Interviewer: A lone tryptophan sits among the helices of the binding site on our target, a DUF86 domain-containing protein from Clostridium. The target sequence is: MNEQFEALKSVKEYMVNLINGIERAVEYFQAGEERKACELISPITEGIQWMSEALMLTKNIHHQDITLQDMNEKLKEIVEAFENEDFILIADLFEYELKPILEDIQKNINKVVVS

The binder is a nanobody, and it starts as: QVQLVESGGGLVQAGDSLRLSCAASGRTISHDAGGWFRQALGKEREFVAVINWDSSRRYYTDSVKGRFTISRDNAKNTVYLQMNSLKPEDTAVYYCARALIATESAAKTEFFYNYWGQGTQVTVSS

Computed backbone of the complex, before any changes:
Amino acid sequence: MNEQFEALKSVKEYMVNLINGIERAVEYFQAGEERKACELISPITEGIQWMSEALMLTKNIHHQDITLQDMNEKLKEIVEAFENEDFILIADLFEYELKPILEDIQKNINKVVVS
Amino acid sequence: QVQLVESGGGLVQAGDSLRLSCAASGRTISHDAGGWFRQALGKEREFVAVINWDSSRRYYTDSVKGRFTISRDNAKNTVYLQMNSLKPEDTAVYYCARALIATESAAKTEFFYNYWGQGTQVTVSS
């Protein structure tokens, strides 16, 4: 029980960096610095995968099952866009779809854990 | 919160060795990654090395491979950077950092590090 709350505290802290990474990637795309933006895609997707696994293991204390499904669907769209080299779509998915889902998760986790 | 304190920096001659230490205190973090970054005057901070929580994976930037070794002692909550065959190009402020995950890509990217030390100067004269 204490370990699950400590895991959620770690997720909460990590989500600040993950959201910042997404924002930086979007800024790089908007500035035409596509190489720099693309270097962040793997770290962002791997971080989301780690976060999803941690949230699934602690779901009985935060109840984020539905939000996690939305996030996994957006990850599939991002992977497809990356395979198609559609960097404009990746940036749009990051800014307008993925980031809001992560912010909702962050808000709900903040209600569960004391920082 | 986690507090990180670097030590072991200094002025040395080219070819010398130094060992940097990064002691962590505060909240216990399981399954973290320990990393080192460096920033030379007038340059962006760059990744140097990372070690995962059980020391089974270690990654280095190309310019230090074979010369630097990262290690950790979890009983002391300390991460080390052994720097051998130092070159003037290694002159920088070295920062230790801790990340809550240990994926290879995330560990090389400073955005994914949650805690940072204040830095320690390493100066290598020719």

Designer: Every structure and binding effect we discuss is computed, with nothing measured. Numbering runs sequentially along each chain, without an antibody scheme. Each mutant is made from the baseline, meaning the best design so far.

Interviewer: Do I101A, T103G and N114A, all in the CDR3 loop, leave binding unchanged?

Designer: No, predicted binding goes down. Beforehand, Ile101 rests against the target's Tyr14 and that tryptophan, Trp50, while Thr103 hydrogen-bonds to target Glu46 and Asn114 only grazes the surface. The mutant cannot be placed reliably. Alanine may cover the aromatic rings poorly, but the three effects can't be separated.

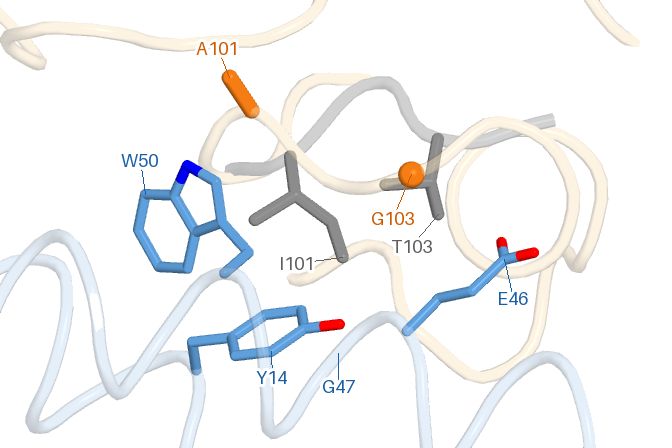
I101A and T103G near target Tyr14, Glu46 and Trp50, with old side chains gray, new ones orange and target residues blue. Here and below, any dashes link polar atoms that lie close in one sampled model; the text goes by what most predictions agree on, which may be fewer bonds.

Interviewer: Tell me whether L100H, T103G and F111I affect binding.

Designer: They seem to: predicted binding improves, and this becomes the baseline. Leu100 lies against target Ser10, Glu13 and Tyr14, whereas histidine, with its polar ring, both touches and hydrogen-bonds to Trp50. Ile111 meets target Arg24 more closely than phenylalanine does. Gly103 gives up the bond to target Glu46 and Ile101 leaves Trp50, but the binder's Ser105 and Ala106 gain bonds to target Ser42 and Glu46. The loop may be settling differently as a whole.

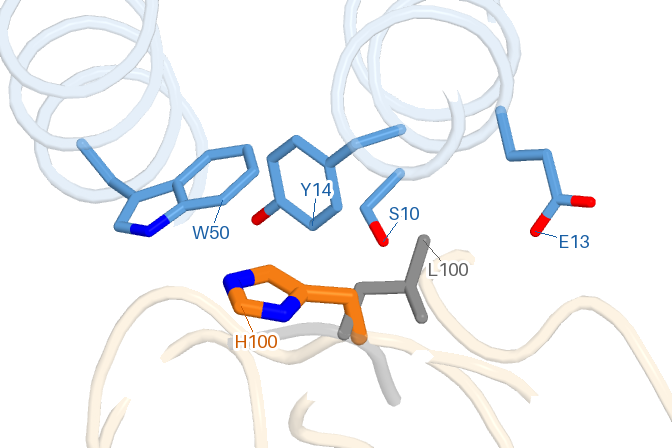
L100H beside target Ser10, Glu13, Tyr14 and Trp50.

Interviewer: Is H31Y with G103N predicted to improve on that baseline?

Designer: No, it is a step backward. His31 in CDR1 has no lasting contact, and Gly103 just brushes target Glu46. With both enlarged, the binding arrangement is uncertain, so contacts offer no explanation.

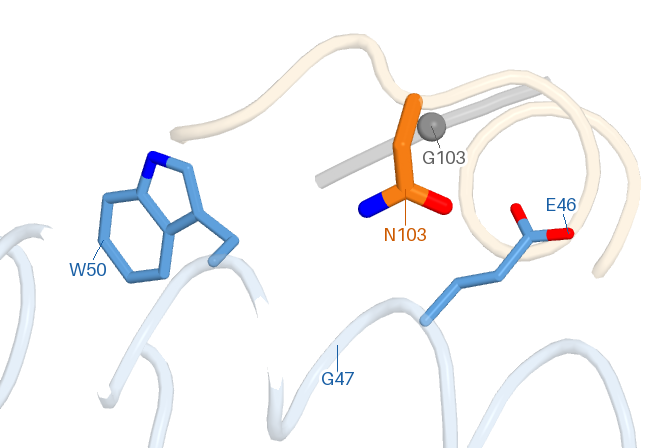
G103N near target Glu46, Gly47 and Trp50.

Interviewer: Do S30G and Y115R leave binding as it is?

Designer: No, computed binding drops. Position 30 loses its faint contacts, and Arg115 replaces tyrosine's hydrogen bond to target Glu13 with a salt bridge. Elsewhere, bonds to target Ser42 and Asn17 disappear. The new charge pair apparently cannot offset the losses.

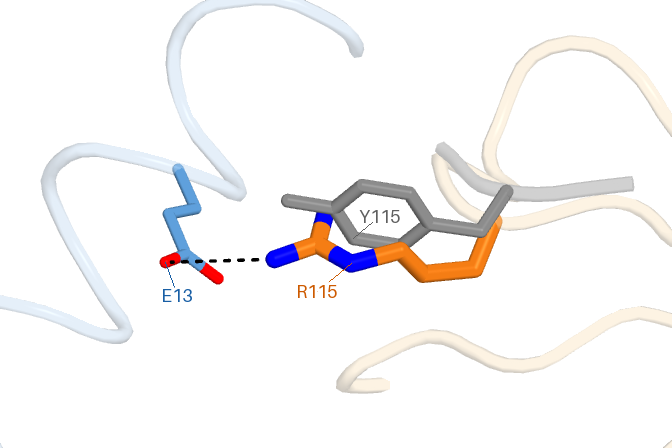
Y115R beside target Glu13.

Interviewer: Tell me whether I29R, H100W and S105R make a difference.

Designer: They seem to: modelled binding weakens. In the baseline, Ile29 skims target Glu13, His100 bonds to target Trp50, and Ser105 nestles against target Ser42, Pro43 and Glu46. No dependable complex emerges for the mutant. Crowding by the larger side chains is plausible.

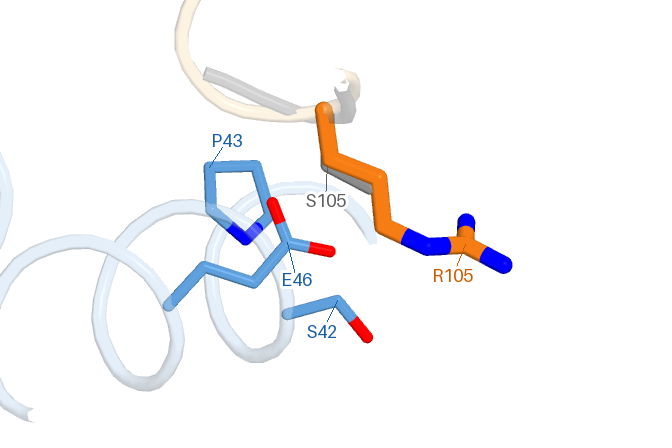
S105R near target Ser42, Pro43 and Glu46.

Interviewer: Does S105A alone leave binding unchanged?

Designer: Yes, the prediction is about the same, and the baseline keeps serine. Alanine loses the hydroxyl's bonds to target Ser42 and Glu46, but retains close packing and the backbone bond to Glu46. That suggests fit matters more here than the hydroxyl.

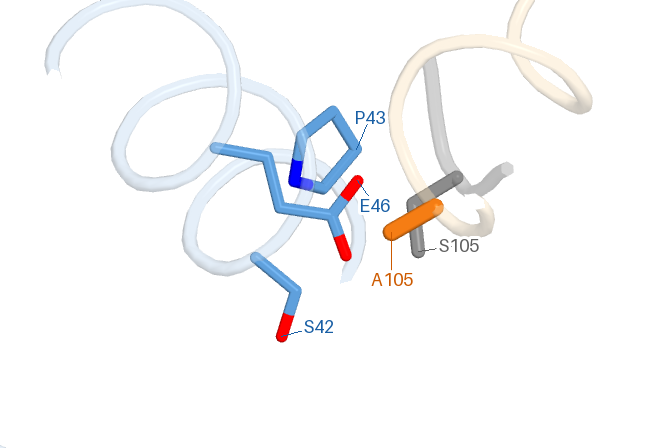
S105A near target Ser42, Pro43 and Glu46.

Interviewer: Would R27L, S30T and S105L be an improvement?

Designer: No, a predicted setback. Leucine cannot keep Arg27's salt bridge to target Glu13, and at 105 it may be too bulky where serine and alanine fit. Ser30 has only marginal contacts to lose. The mutant's placement is unresolved, so the cause stays open.

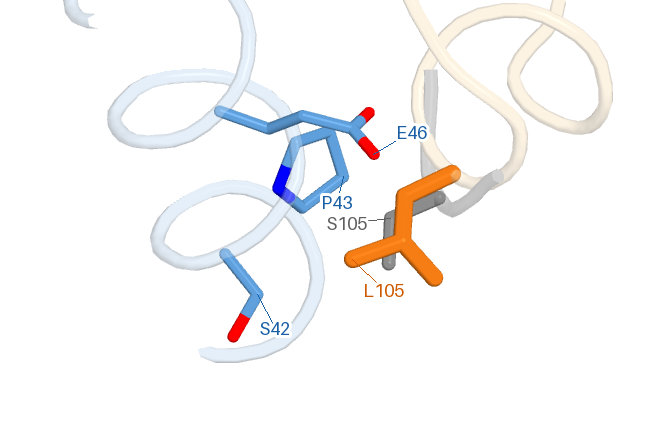
S105L near target Ser42, Pro43 and Glu46.

Interviewer: Tell me whether N114V affects binding.

Designer: It seems to: computed binding improves, and valine joins the baseline. Asparagine's hydrogen bond to target Asn17 goes, and valine only brushes that residue and Glu13. However, the backbone of binder Tyr113 now bonds to Asn17, and Ile101 returns to target Trp50. Valine may favor a loop shape that serves its neighbors better.

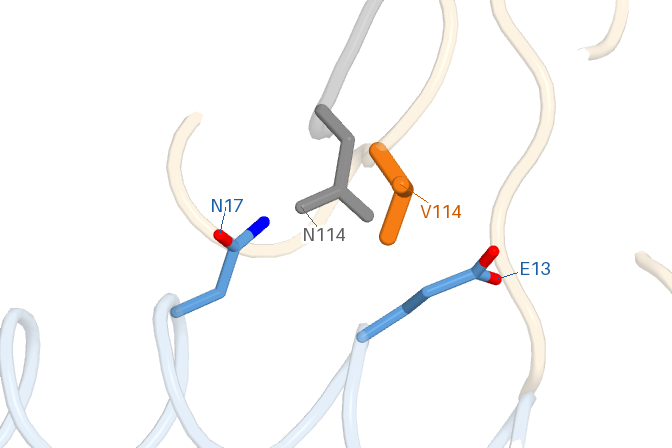
N114V beside target Glu13 and Asn17.

Interviewer: Is A99M with T109N predicted to beat the baseline?

Designer: Yes, by a wide margin, and both carry forward. Ala99 has no stable contact, while the longer, nonpolar methionine reaches target Tyr14. Position 109 stays peripheral, near target Leu40. Binder Ile101 adds contact with target Glu46, and Phe112 with target Gly21 and Leu40. Fuller packing probably helps, though neither substitution is tested alone.

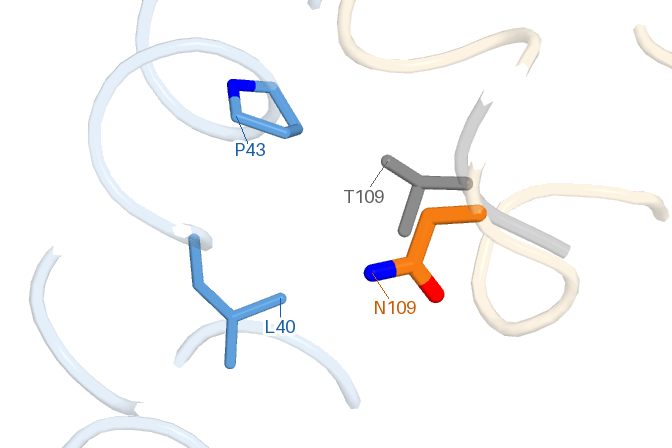
T109N near target Leu40 and Pro43.

Interviewer: Do N109S and I111T leave binding unchanged?

Designer: No, predicted binding falls sharply. Position 109 still grazes target Leu40. Thr111 keeps the backbone bond to target Asn17 but loses isoleucine's contact with target Arg24, and binder Arg27, Ile101 and Tyr115 also shed contacts. A smaller, polar residue may cover arginine's long side chain poorly, but N109S could contribute too.

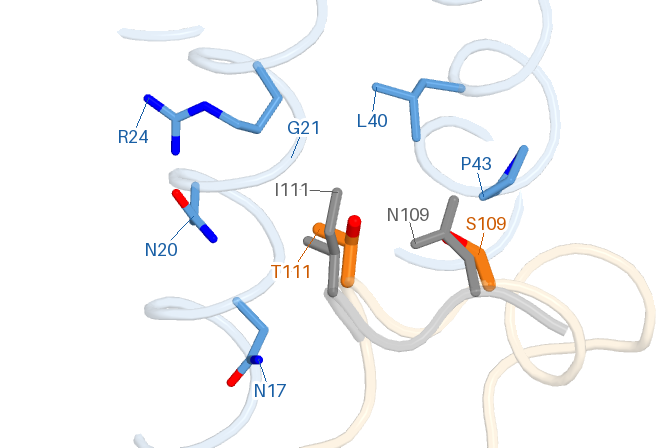
I111T and N109S near target Asn17, Arg24, Leu40 and Pro43.

Interviewer: Tell me whether I29Y, in CDR1, has an effect.

Designer: It seems to: modelled binding weakens. Tyrosine presses against target Ser10, which isoleucine hardly reaches, but binder Arg27 loses its hydrogen bonds to target Glu6 and Ser10 and its salt bridge to Glu13. The ring appears to displace a more useful neighbor.

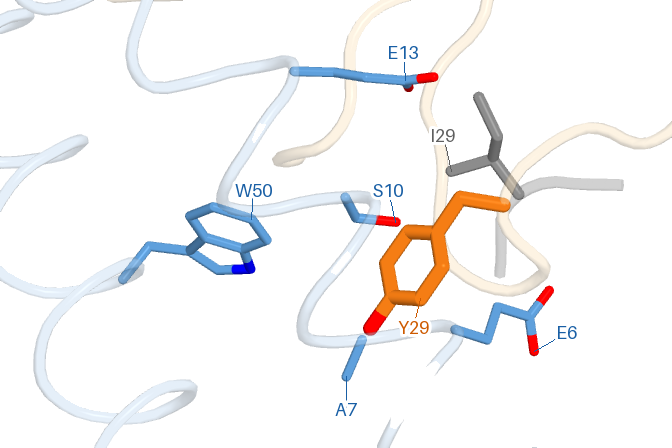
I29Y near target Glu6, Ser10 and Glu13.

Interviewer: Are G103V and V114I expected to improve on the baseline?

Designer: No, they are a large step backward. Gly103 sits at the edge of target Glu46, and Val114 by now rests on target Glu13 and Tyr14. Either spot may lack room, or the loop may need glycine's flexibility. There is no trustworthy model of the mutant complex to decide.

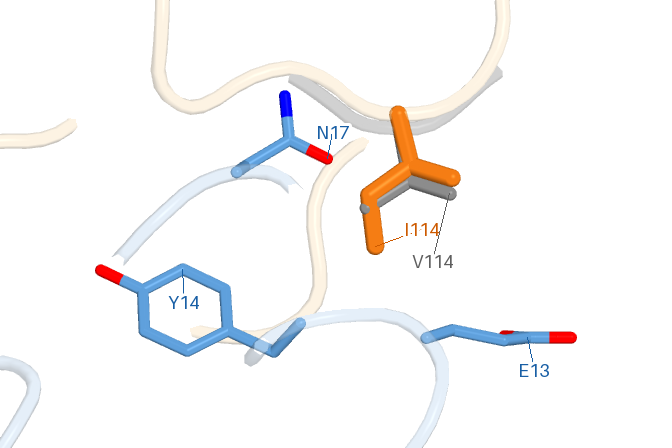
V114I beside target Glu13, Tyr14 and Asn17.

Interviewer: Does Y115M leave binding where it is?

Designer: No, computed binding drops steeply. Tyr115 leans on target Glu13 and hydrogen-bonds to it, whereas methionine, lacking both ring and hydroxyl, finds no steady partner. Binder Arg27 also loses hydrogen bonds, and Met99 leaves target Tyr14. Tyrosine seems to brace the surrounding interface.

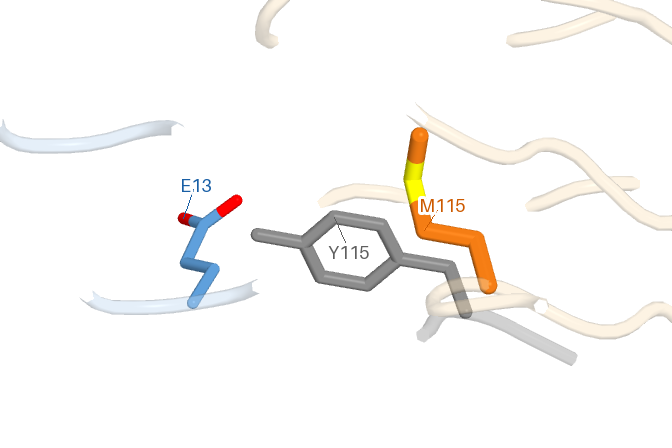
Y115M beside target Glu13.

Interviewer: Tell me whether R27T changes binding.

Designer: It seems to: predicted binding weakens. Arg27 forms salt bridges with target Glu6 and Glu13, bonds to Ser10 and the Glu6 backbone, and lies along Lys9. Short, neutral threonine keeps none of this, and binder Tyr115 loses its packing against Glu13. A new contact from Ile111 to target Leu40 apparently doesn't compensate.

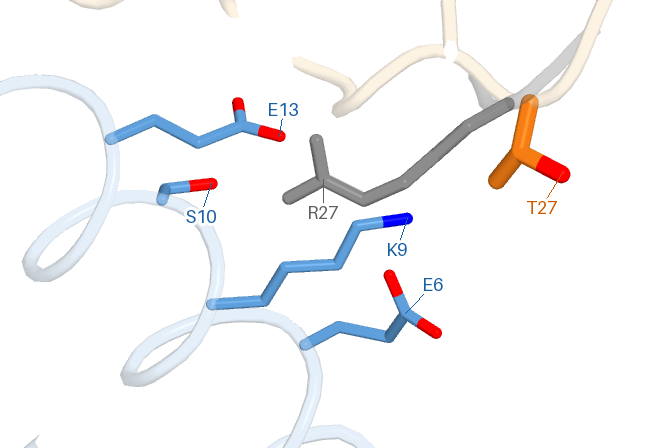
R27T near target Glu6, Lys9, Ser10 and Glu13.

Interviewer: Is the mutant with R27I, I111N and F112A an improvement?

Designer: No, it is predicted to be far worse. It removes Arg27's charge, the isoleucine against target Arg24, and the Phe112 ring spanning target Tyr14, Gly21, Leu40 and Pro43. Uncovering that largely nonpolar patch is probably costly, but the mutant has no reliable placement and the effects are entangled.

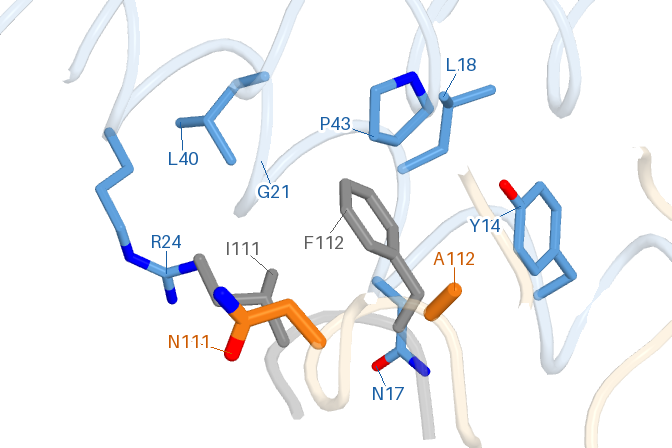
F112A and I111N near target Tyr14, Gly21, Arg24, Leu40 and Pro43.

Interviewer: Do R27L and Y115L leave binding unchanged?

Designer: No, modelled binding goes down a long way. Both original residues make polar contacts with target Glu13, which leucine's side chain cannot supply. How this mutant sits is unclear, but the result agrees with the single substitutions at both positions.

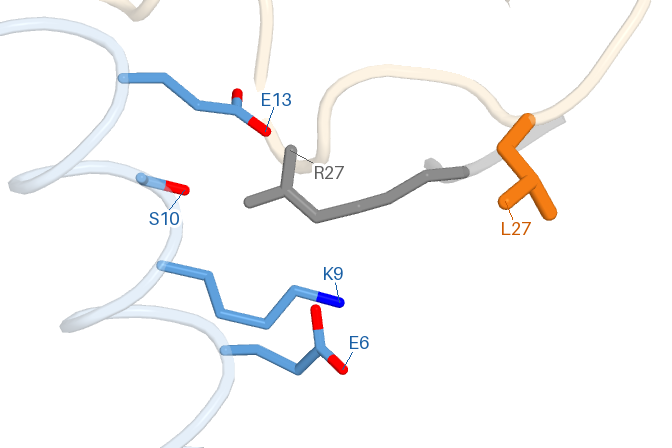
R27L near target Glu6, Lys9, Ser10 and Glu13.

Interviewer: Tell me whether I101V, G103D and Y113D affect binding.

Designer: They seem to: predicted binding weakens greatly. In the baseline, Ile101 touches target Tyr14, Glu46 and Trp50, Gly103 borders Glu46, and Tyr113 bonds through its backbone to target Asn17. Valine shortens the reach, and aspartates may be repelled by this glutamate-rich site. Without a dependable structure, both ideas are inferences.

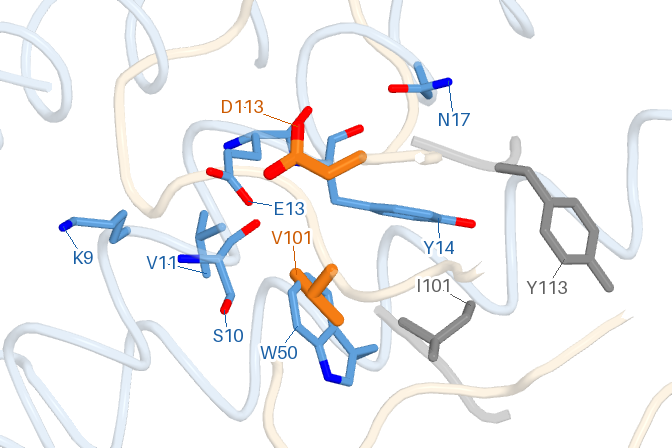
I101V and Y113D laid onto the earlier design's pose, near target Glu13, Tyr14, Asn17 and Trp50.

Interviewer: Is I101P predicted to improve on the baseline?

Designer: No, it is a major step back. Proline keeps contact with target Trp50 and adds a backbone bond to it, but leaves Tyr14 and Glu46. Binder His100 and Glu104 gain hydrogen bonds, while Phe112 withdraws from target Gly21 and Leu40. The rigid ring may reshape the loop, costing packing that the extra bonds cannot replace.

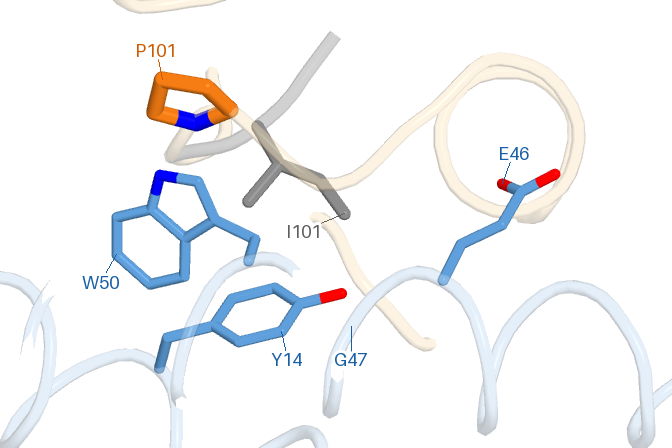
I101P near target Tyr14, Glu46 and Trp50.

Interviewer: Which design comes out best overall?

Designer: The one carrying A99M, L100H, T103G, T109N, F111I and N114V. Its interface is modelled with confidence, and it is predicted to bind far better than the start. Its sequence is: QVQLVESGGGLVQAGDSLRLSCAASGRTISHDAGGWFRQALGKEREFVAVINWDSSRRYYTDSVKGRFTISRDNAKNTVYLQMNSLKPEDTAVYYCARMHIAGESAAKNEIFYVYWGQGTQVTVSS

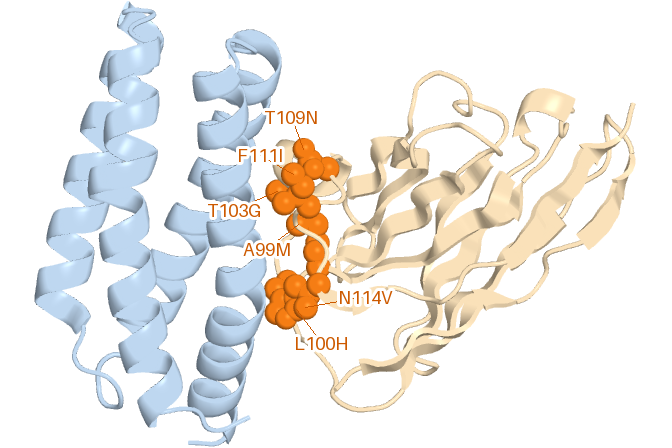
The whole final complex, with the target pale blue, the binder pale orange and side chains that differ from the start as orange spheres.

Interviewer: What does this target want from a binder?

Designer: The predictions favor polar partners for its acidic patch: a long, positive arginine at binder position 27 for target Glu6 and Glu13, and tyrosine at 115 for Glu13. Around target Tyr14 they favor nonpolar packing from Met99, Ile101, Phe112 and Val114, with His100 beside target Trp50 and Ile111 against target Arg24. Small residues seem to suit the stretch facing target Glu46, namely glycine at 103 and serine or alanine at 105, while backbone bonds hold the loop to Glu46 and Asn17.

Single substitutions support the choices at 27, 101, 105, 114 and 115; the rest come from combinations and are less certain. The predictions argue against proline at 101, tyrosine at 29 and removing Glu13's polar partners, and more tentatively against bulk at 103 or 105 and smaller residues at 111 or 112. A new hydrogen bond or salt bridge needs weighing against what the neighboring residues lose.